The target was a ribonuclease III domain-containing protein from Staphylococcus, possibly just one domain of it: SYVSAKSQARTLEYLLDIDWFTEEELSVLKRGRNAKSYTKAKNTDIQTYRKSSALEAVIGFLYLDHQSERLENLLETIVRIVDER

The starting binder was a nanobody, numbered here sequentially along its chain: QVQLVESGGGLVQAGGSLRLSCTASGRTSSILTIAWFRQAPGKERDRVSAIVWDSGLTWYHDSVKGRFTISRDNAKNTVYLQMNSLKPEDTAVYYCAARLPSSDVFDRLYPYWGQGTQVTVSS

Here is the predicted structure of the unmutated complex.
């Protein structure tokens, strides 16, 4: 896929390293990491899958909480990380 | 194992500039992030700047924004901290540190550190 589980997990680590997230968003990330419903992506270990689920949880949170500007900023940053060489 | 060696510290007058270097060796392909920390006498060690190894994303503590620039040289496995408009408050031992993948992404510890290089800014 365009944003694989491995790519999402690496993206999460990078965003954490630059202190991108607010405290509320960090709480959402932690809940998303702990979600019980796992469907392992092919060639992905469980820890990588859990990291990708956390990022998706924060994306969903921002969308449902109507934080469209914040969400746009997050998505733009993710695209830049995925596209960097 | 990752080894980090800093260089470039010294004595400089206020308003001056220095460039610190951090050269990584060993299992450098595993590095996620290189950060610069500093520790002044009697103070805690604080993160000053960071660069994500693969993407080039950067972070700066508010106290150094606009004055310090972190960069990398892919060919040399080296990260630089260009420090401009130096102030006496910038006096500290500067350390580079490396973060590698961990089993708990929320455990933000830096397991690898250089020996430190002294920066002294005289008024």

The site was mostly helical. It combined the target's Tyr14, Leu15, Leu16, Ile18 and Ile81 with acidic Asp17 and Asp19, and a flank formed by Leu29, Lys30, Arg33 and Lys51. All structures and binding effects were computed rather than measured. Each variant was made from the incumbent, the best nanobody so far, and compared with it.

## Variant 1

T58S/P101L/S103R was predicted to weaken binding sharply. These binder positions had only grazed the target: Thr58 at Ile18, Pro101 at Glu13 and Ser103 at Gln47. The model could not place the variant reliably. Such faint contacts hardly explained the drop, though losing proline's rigidity may have changed the shape of CDR3.

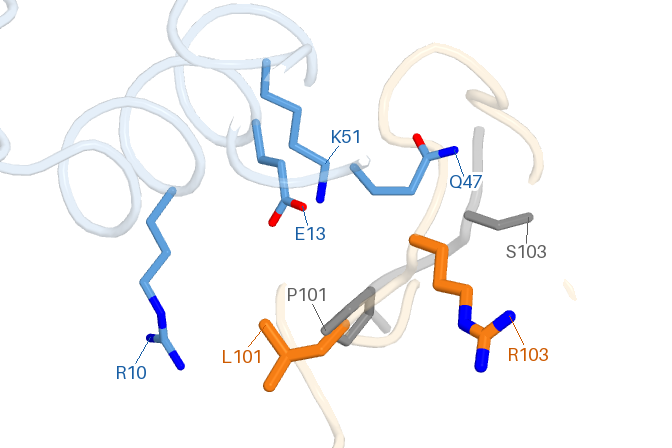
S103R and P101L near the target's Glu13, Gln47 and Lys51, with old side chains gray, new ones orange and target residues blue. These views use one predicted model apiece and draw its polar contacts as dashes; the text goes by what most predictions agree on, which may be fewer bonds.

## Variant 2

L32T/L57E/S102E was computed to be highly unfavorable. The binder's Leu32 had rested against the target's Glu13 and Tyr14, Leu57 against Ile18 and Ile81, and Ser102 had hydrogen-bonded to Lys51 through its backbone. No dependable complex emerged. One plausible cost was bringing a carboxylate, which prefers water, up to two isoleucines.

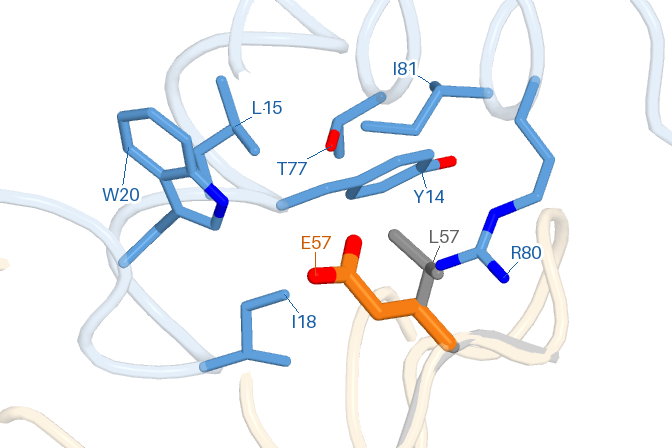
L57E, overlaid on the incumbent's pose, beside the target's Ile18 and Ile81.

## Variant 3

S55G/L57I/P101R made the nanobody less likely to bind, by the model, and left its position uncertain. Glycine removed a CDR2 side chain that had touched the target's Tyr14, and arginine replaced the CDR3 proline near Glu13. Isoleucine kept position 57 hydrophobic but branches closer to the backbone, which may have fitted Ile18 and Ile81 less well.

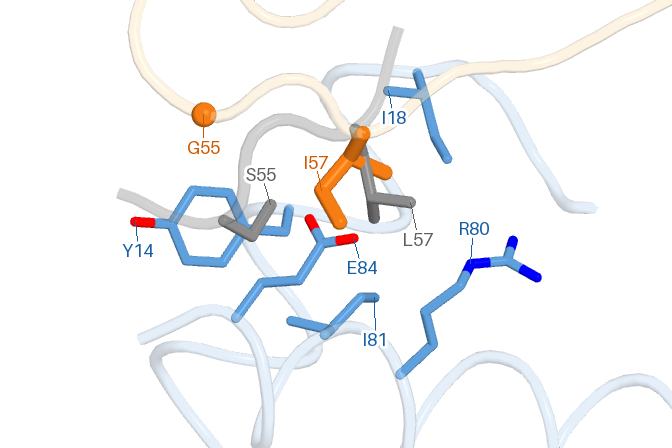
L57I and S55G with the target's Tyr14, Ile18 and Ile81.

## Variant 4

With T33R/S55L/L57Y, predicted binding weakened greatly. The binder's Thr33, in CDR1, had hydrogen-bonded to the target's Asp17. Arginine could in principle pair with that acid, but it needs far more room, and both CDR2 side chains grew too, next to Tyr14 and Ile18. Crowding may explain why no credible arrangement was found.

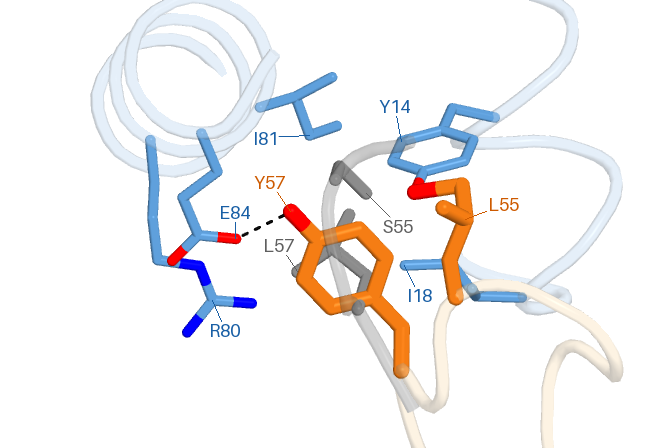
L57Y and S55L near the target's Tyr14, Ile18 and Ile81.

## Variant 5

L32N/T33I/F106T was strongly unfavorable in the computation, which gave no trustworthy complex. The binder's Phe106 had spread across the target's Leu16, Leu29, Lys30 and Arg33. Lysine and arginine have long carbon stems that can cradle a ring, and threonine probably covered little of that surface. CDR1 meanwhile lost a hydrophobic side chain beside Tyr14 and its hydroxyl partner for Asp17.

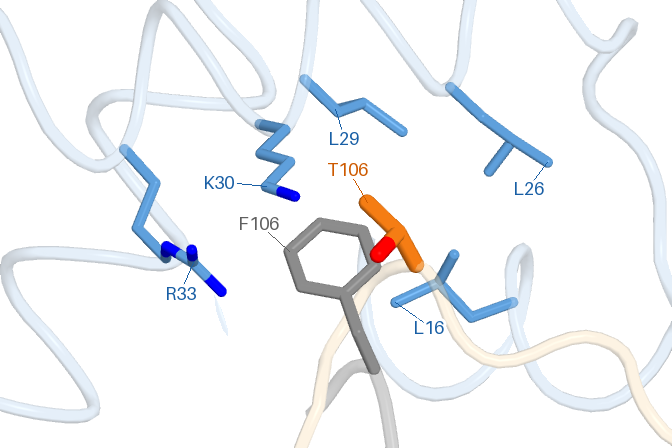
F106T among the target's Leu16, Leu29, Lys30 and Arg33.

## Variant 6

By the model, T33I/S55T/V105T was far less likely to bind. The binder's Val105 had nestled among the target's Glu13, Leu16 and Lys51. Threonine has nearly the same shape but swaps a methyl for a hydroxyl, perhaps a poor trade beside leucine. The other edits added bulk near Asp17 and Tyr14, and the placement was too uncertain to separate their effects.

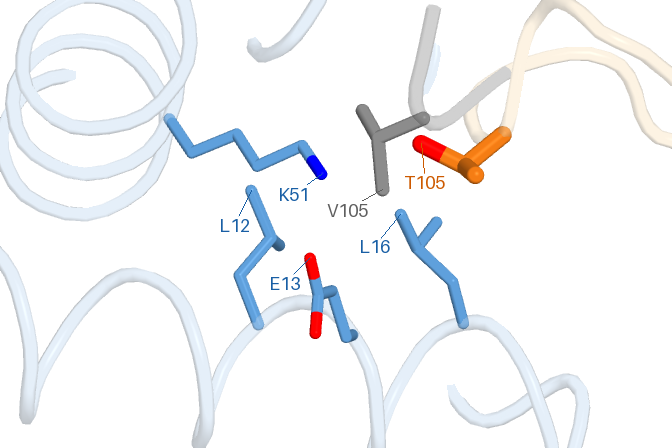
V105T with the target's Glu13, Leu16 and Lys51.

## Variant 7

T33K/F106D/R108I was predicted to weaken binding severely. Lysine offered a positive charge to the target's Asp17, and aspartate a negative one to Lys30 and Arg33, yet no convincing complex formed. The price of that charge matching may have been too high: the binder gave up the Phe106 ring, along with Arg108, which had also leaned on the target's Leu16.

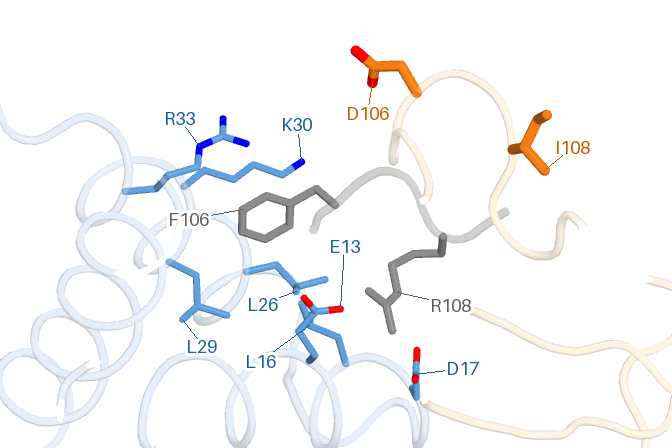
F106D and R108I, superposed on the incumbent's pose, near the target's Leu16, Lys30 and Arg33.

## Variant 8

The computed effect of L32Y/T58Y/D104W was very unfavorable, and the docking was unresolved. The binder's Asp104 had formed a salt bridge with the target's Arg33, which tryptophan could not keep. The tyrosines brought large rings near Tyr14 and Ile18. Lost charge pairing and excess bulk were both possible causes.

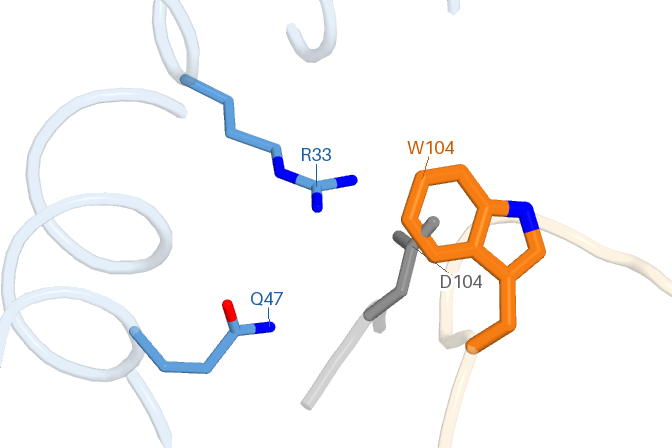
D104W beside the target's Arg33 and Gln47.

## Variant 9

T33M/V52I/R99W left the nanobody much less likely to bind in the model. The binder's Arg99 had made salt bridges to the target's Glu13 and Asp17, so with Thr33 also replaced, an acidic patch faced largely nonpolar side chains. Position 52 grew against Tyr14 as well. Either change might account for the absence of a reliable fit.

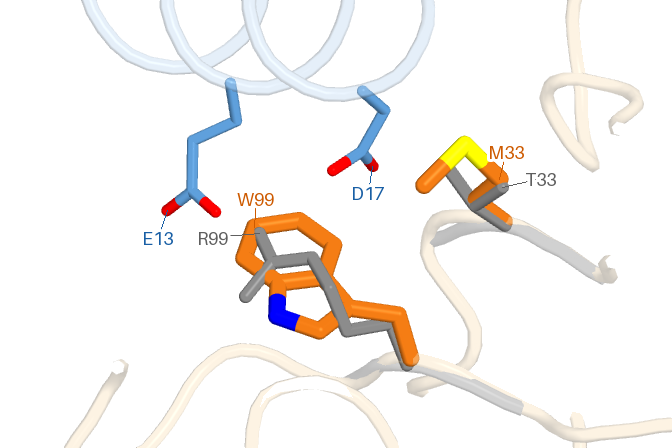
R99W and T33M, laid over the incumbent's pose, with the target's Glu13 and Asp17.

## Variant 10

For S55G/W59E/R108M, the prediction was much weaker binding, with no well-defined complex. The binder's Trp59 had covered the target's Ile18 and Asp19. Glutamate removed that broad surface and put like charges close together, while methionine took a positive charge from CDR3. Both plausibly suited this acidic loop poorly, and the glycine's share was unknown.

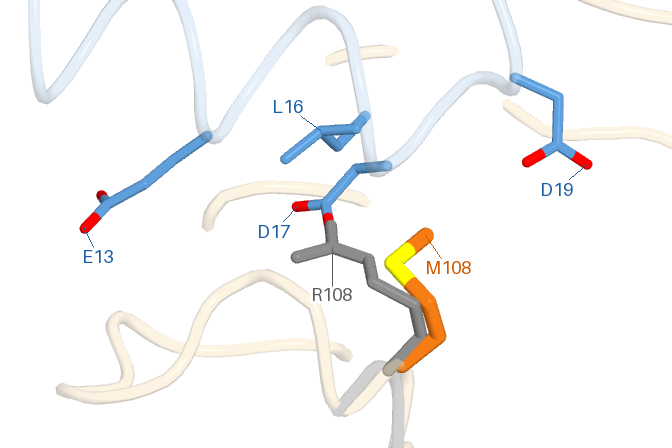
R108M near the target's Leu16, Asp17 and Asp19.

## Variant 11

L32I/V105L/L109R was predicted to strengthen binding, and it became the incumbent. The binder's Leu105 kept valine's contacts with the target's Leu16 and Lys51, left Glu13, and reached Leu12 and Arg33. Ile32 also left Glu13 but stayed against Tyr14, and position 109 had no lasting contact before or after. Fuller packing by Leu105 was a reasonable explanation, although it was never tested alone.

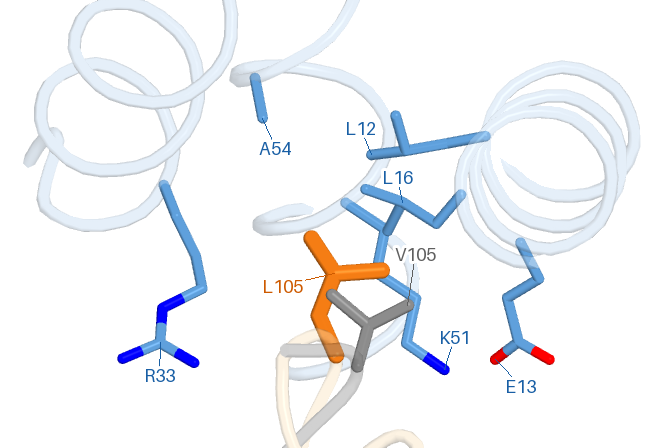
V105L among the target's Leu12, Leu16, Arg33 and Lys51.

## Variant 12

I32R/L57M/R99H was computed to be deeply unfavorable. Histidine is shorter than arginine and mostly uncharged, so it was unlikely to preserve the salt bridges from the binder's Arg99 to the target's Glu13 and Asp17. The hydrophobic contacts of Ile32 with Tyr14, and of Leu57 with Ile18 and Ile81, were altered too. The model settled on no clear orientation.

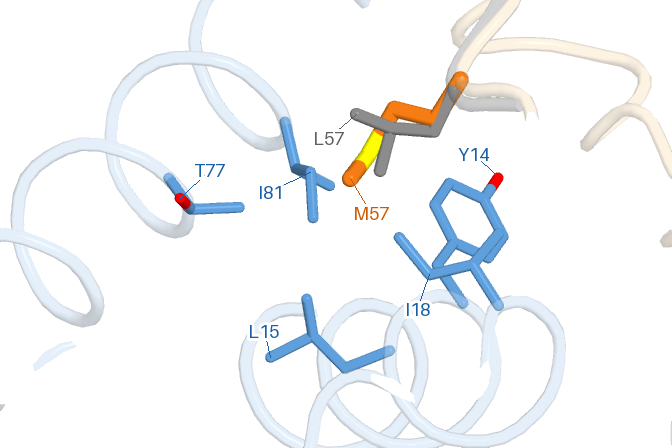
L57M, overlaid on the incumbent's pose, near the target's Ile18 and Ile81.

## Variant 13

Binding was predicted to weaken considerably with I32L/S103A/R108E, and the pose became doubtful. In the incumbent, the binder's Arg108 had touched the target's Leu16, hydrogen-bonded to its backbone and formed a salt bridge with Asp19. Reversing that charge seemed a likelier cause than restoring leucine beside Tyr14 or trimming the serine near Gln47.

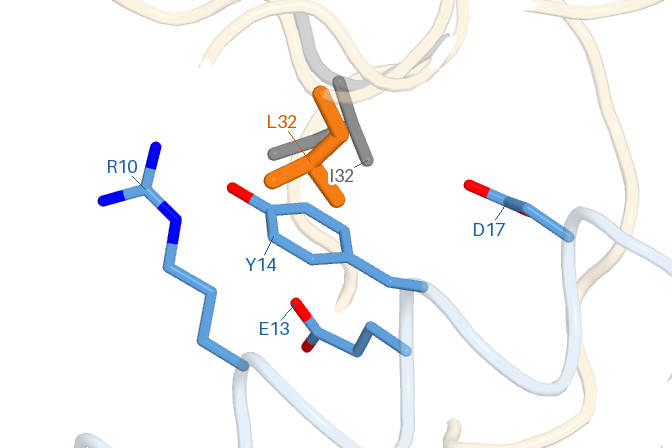
I32L with the target's Glu13, Tyr14 and Asp17.

## Variant 14

S103A/F106H/R108Y was, by the model, a far less likely binder. Histidine kept a ring at binder position 106, but a smaller, more polar one to face the target's Leu29, Lys30 and Arg33. Tyrosine could not supply arginine's charge to Asp19. No secure placement resulted, suggesting that aromatic character alone was not enough for this part of CDR3.

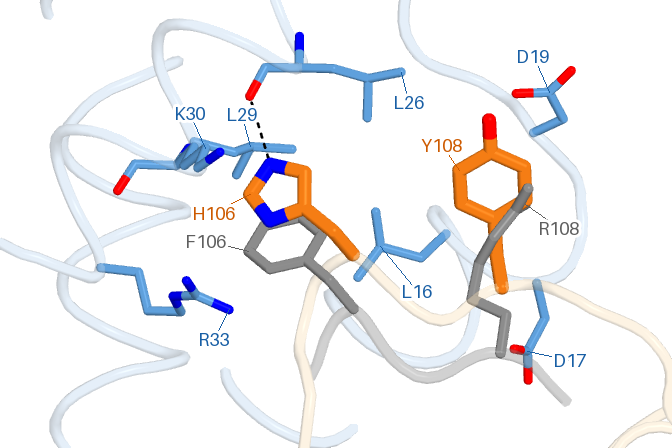
F106H and R108Y near the target's Leu16, Asp19, Leu29 and Arg33.

## Variant 15

T33A/V52A/S55G was computed to be favorable and took over as the incumbent. All three side chains shrank, and the nanobody shifted. Its Ala33 gave up the hydrogen bond to the target's Asp17 and met Ile18, Ala52 still touched Tyr14, and Gly55 made no persistent contact.

Elsewhere in the binder, Ile32 moved from Tyr14 to Asp17, and Trp59 left Asp19. Framework Arg47 exchanged its hydrogen bond to the backbone of Asp17 for bonds to those of Ile18 and Asp19. Less bulk may have allowed a better seating. S55G had also appeared in two losing variants, so the credit belonged to the combination.

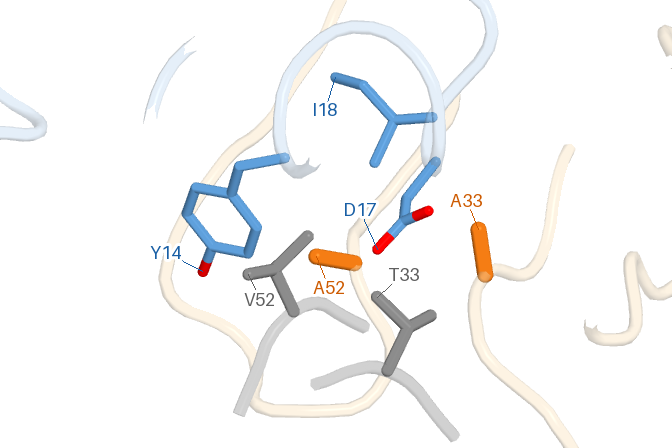
V52A and T33A with the target's Tyr14, Asp17 and Ile18.

## Variant 16

G56P/L57H/L105T was predicted to weaken binding drastically. In the shifted pose, the backbones of the binder's Gly56 and Leu57 had hydrogen-bonded to the target's Tyr14, and Leu57 had lain among Tyr14, Leu15, Ile18 and Ile81. Proline restricts the backbone and lacks an amide hydrogen, while histidine and threonine added polarity at hydrophobic contacts, the latter by Leu16. Any of these could explain the loss of a dependable pose.

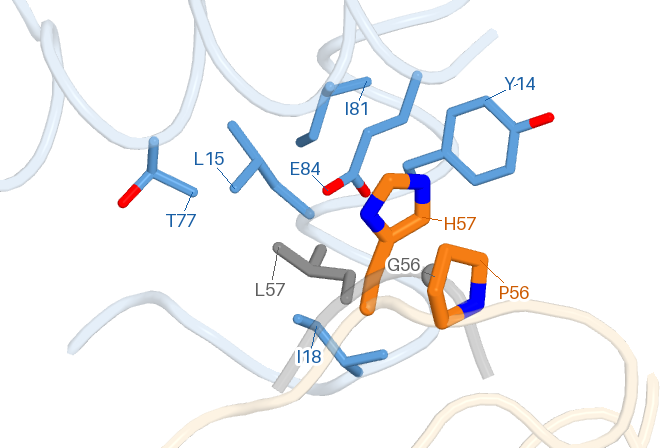
L57H and G56P near the target's Tyr14, Leu15, Ile18 and Ile81.

## Variant 17

I32L/A33T/L57I came out as highly unfavorable in the model. The nanobody moved again: its Leu32 met the target's Arg10 and Glu13, Thr33 regained the hydrogen bond to Asp17, and Arg47 returned to the Asp17 backbone. Ile57 kept Ile18 and Ile81 and added Arg80, but lost Tyr14 and Leu15, including the backbone hydrogen bond. The binder's Arg99 also recovered a salt bridge to Asp17, so restored polar contacts apparently did not make up for the changed seating.

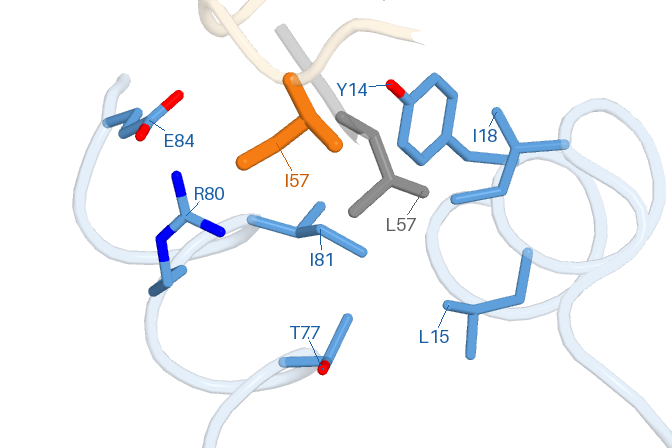
L57I among the target's Tyr14, Ile18, Arg80 and Ile81.

## Variant 18

With A33P/L57N/F106R, the model found binding much less likely and could not position the nanobody with confidence. Proline constrained CDR1 near the target's Ile18, asparagine brought an amide to the hydrophobic patch around Ile81, and arginine faced the like charges of Lys30 and Arg33. Each was a plausible liability.

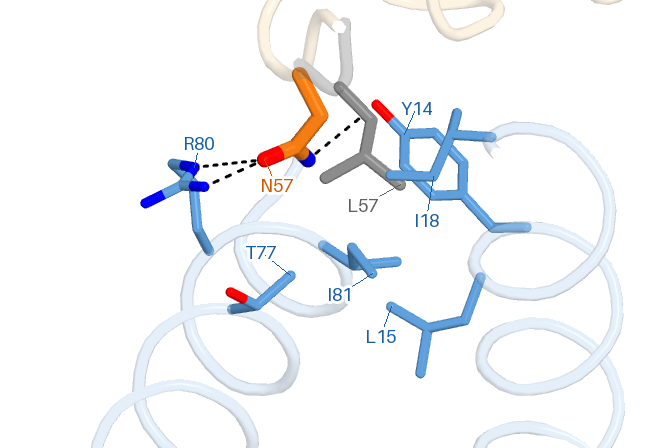
L57N with the target's Tyr14, Leu15, Ile18 and Ile81.

## What the predictions favored

The best design was variant 15, carrying L32I/T33A/V52A/S55G/V105L/L109R: QVQLVESGGGLVQAGGSLRLSCTASGRTSSIIAIAWFRQAPGKERDRVSAIAWDGGLTWYHDSVKGRFTISRDNAKNTVYLQMNSLKPEDTAVYYCAARLPSSDLFDRRYPYWGQGTQVTVSS

It was predicted to bind far better than the start, although confidence in its interface was only moderate.

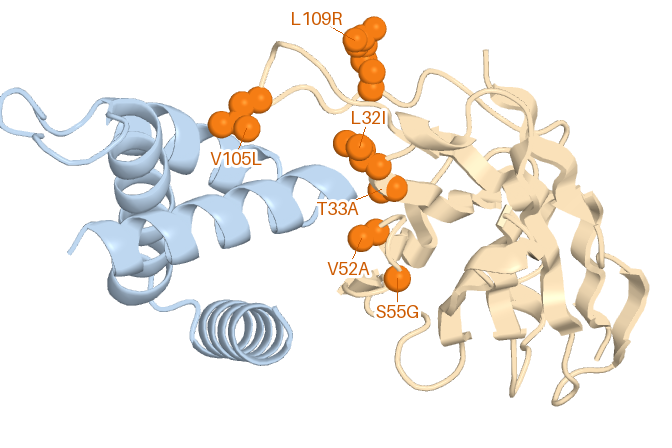
The final complex, with the target pale blue, the binder pale orange and side chains that differ from the start as orange spheres.

Because edits always came in groups, the preferences at single positions were inferences. The predictions favored hydrophobic anchors in the binder: Leu57 against the target's Tyr14, Leu15, Ile18 and Ile81, Leu105 against Leu16 and Lys51, and Phe106 across Leu16, Leu29, Lys30 and Arg33. Every variant replacing Leu57 or Phe106 lost, even with similar side chains.

Around the target's Tyr14 to Ile18, they favored Ile32 with small residues at binder positions 33, 52 and 55, and Gly56 offering its backbone to Tyr14. They also favored keeping the binder's arginines: Arg47 and Arg108 paired with the target's Asp19, Arg108 also with Glu23, and Arg99 hydrogen-bonded to the backbone of Leu16 and Asp17. The changes to avoid, by the model, were bulk at position 33, polar or charged replacements for the anchors, and acids at positions 59 or 108, near the target's Asp19.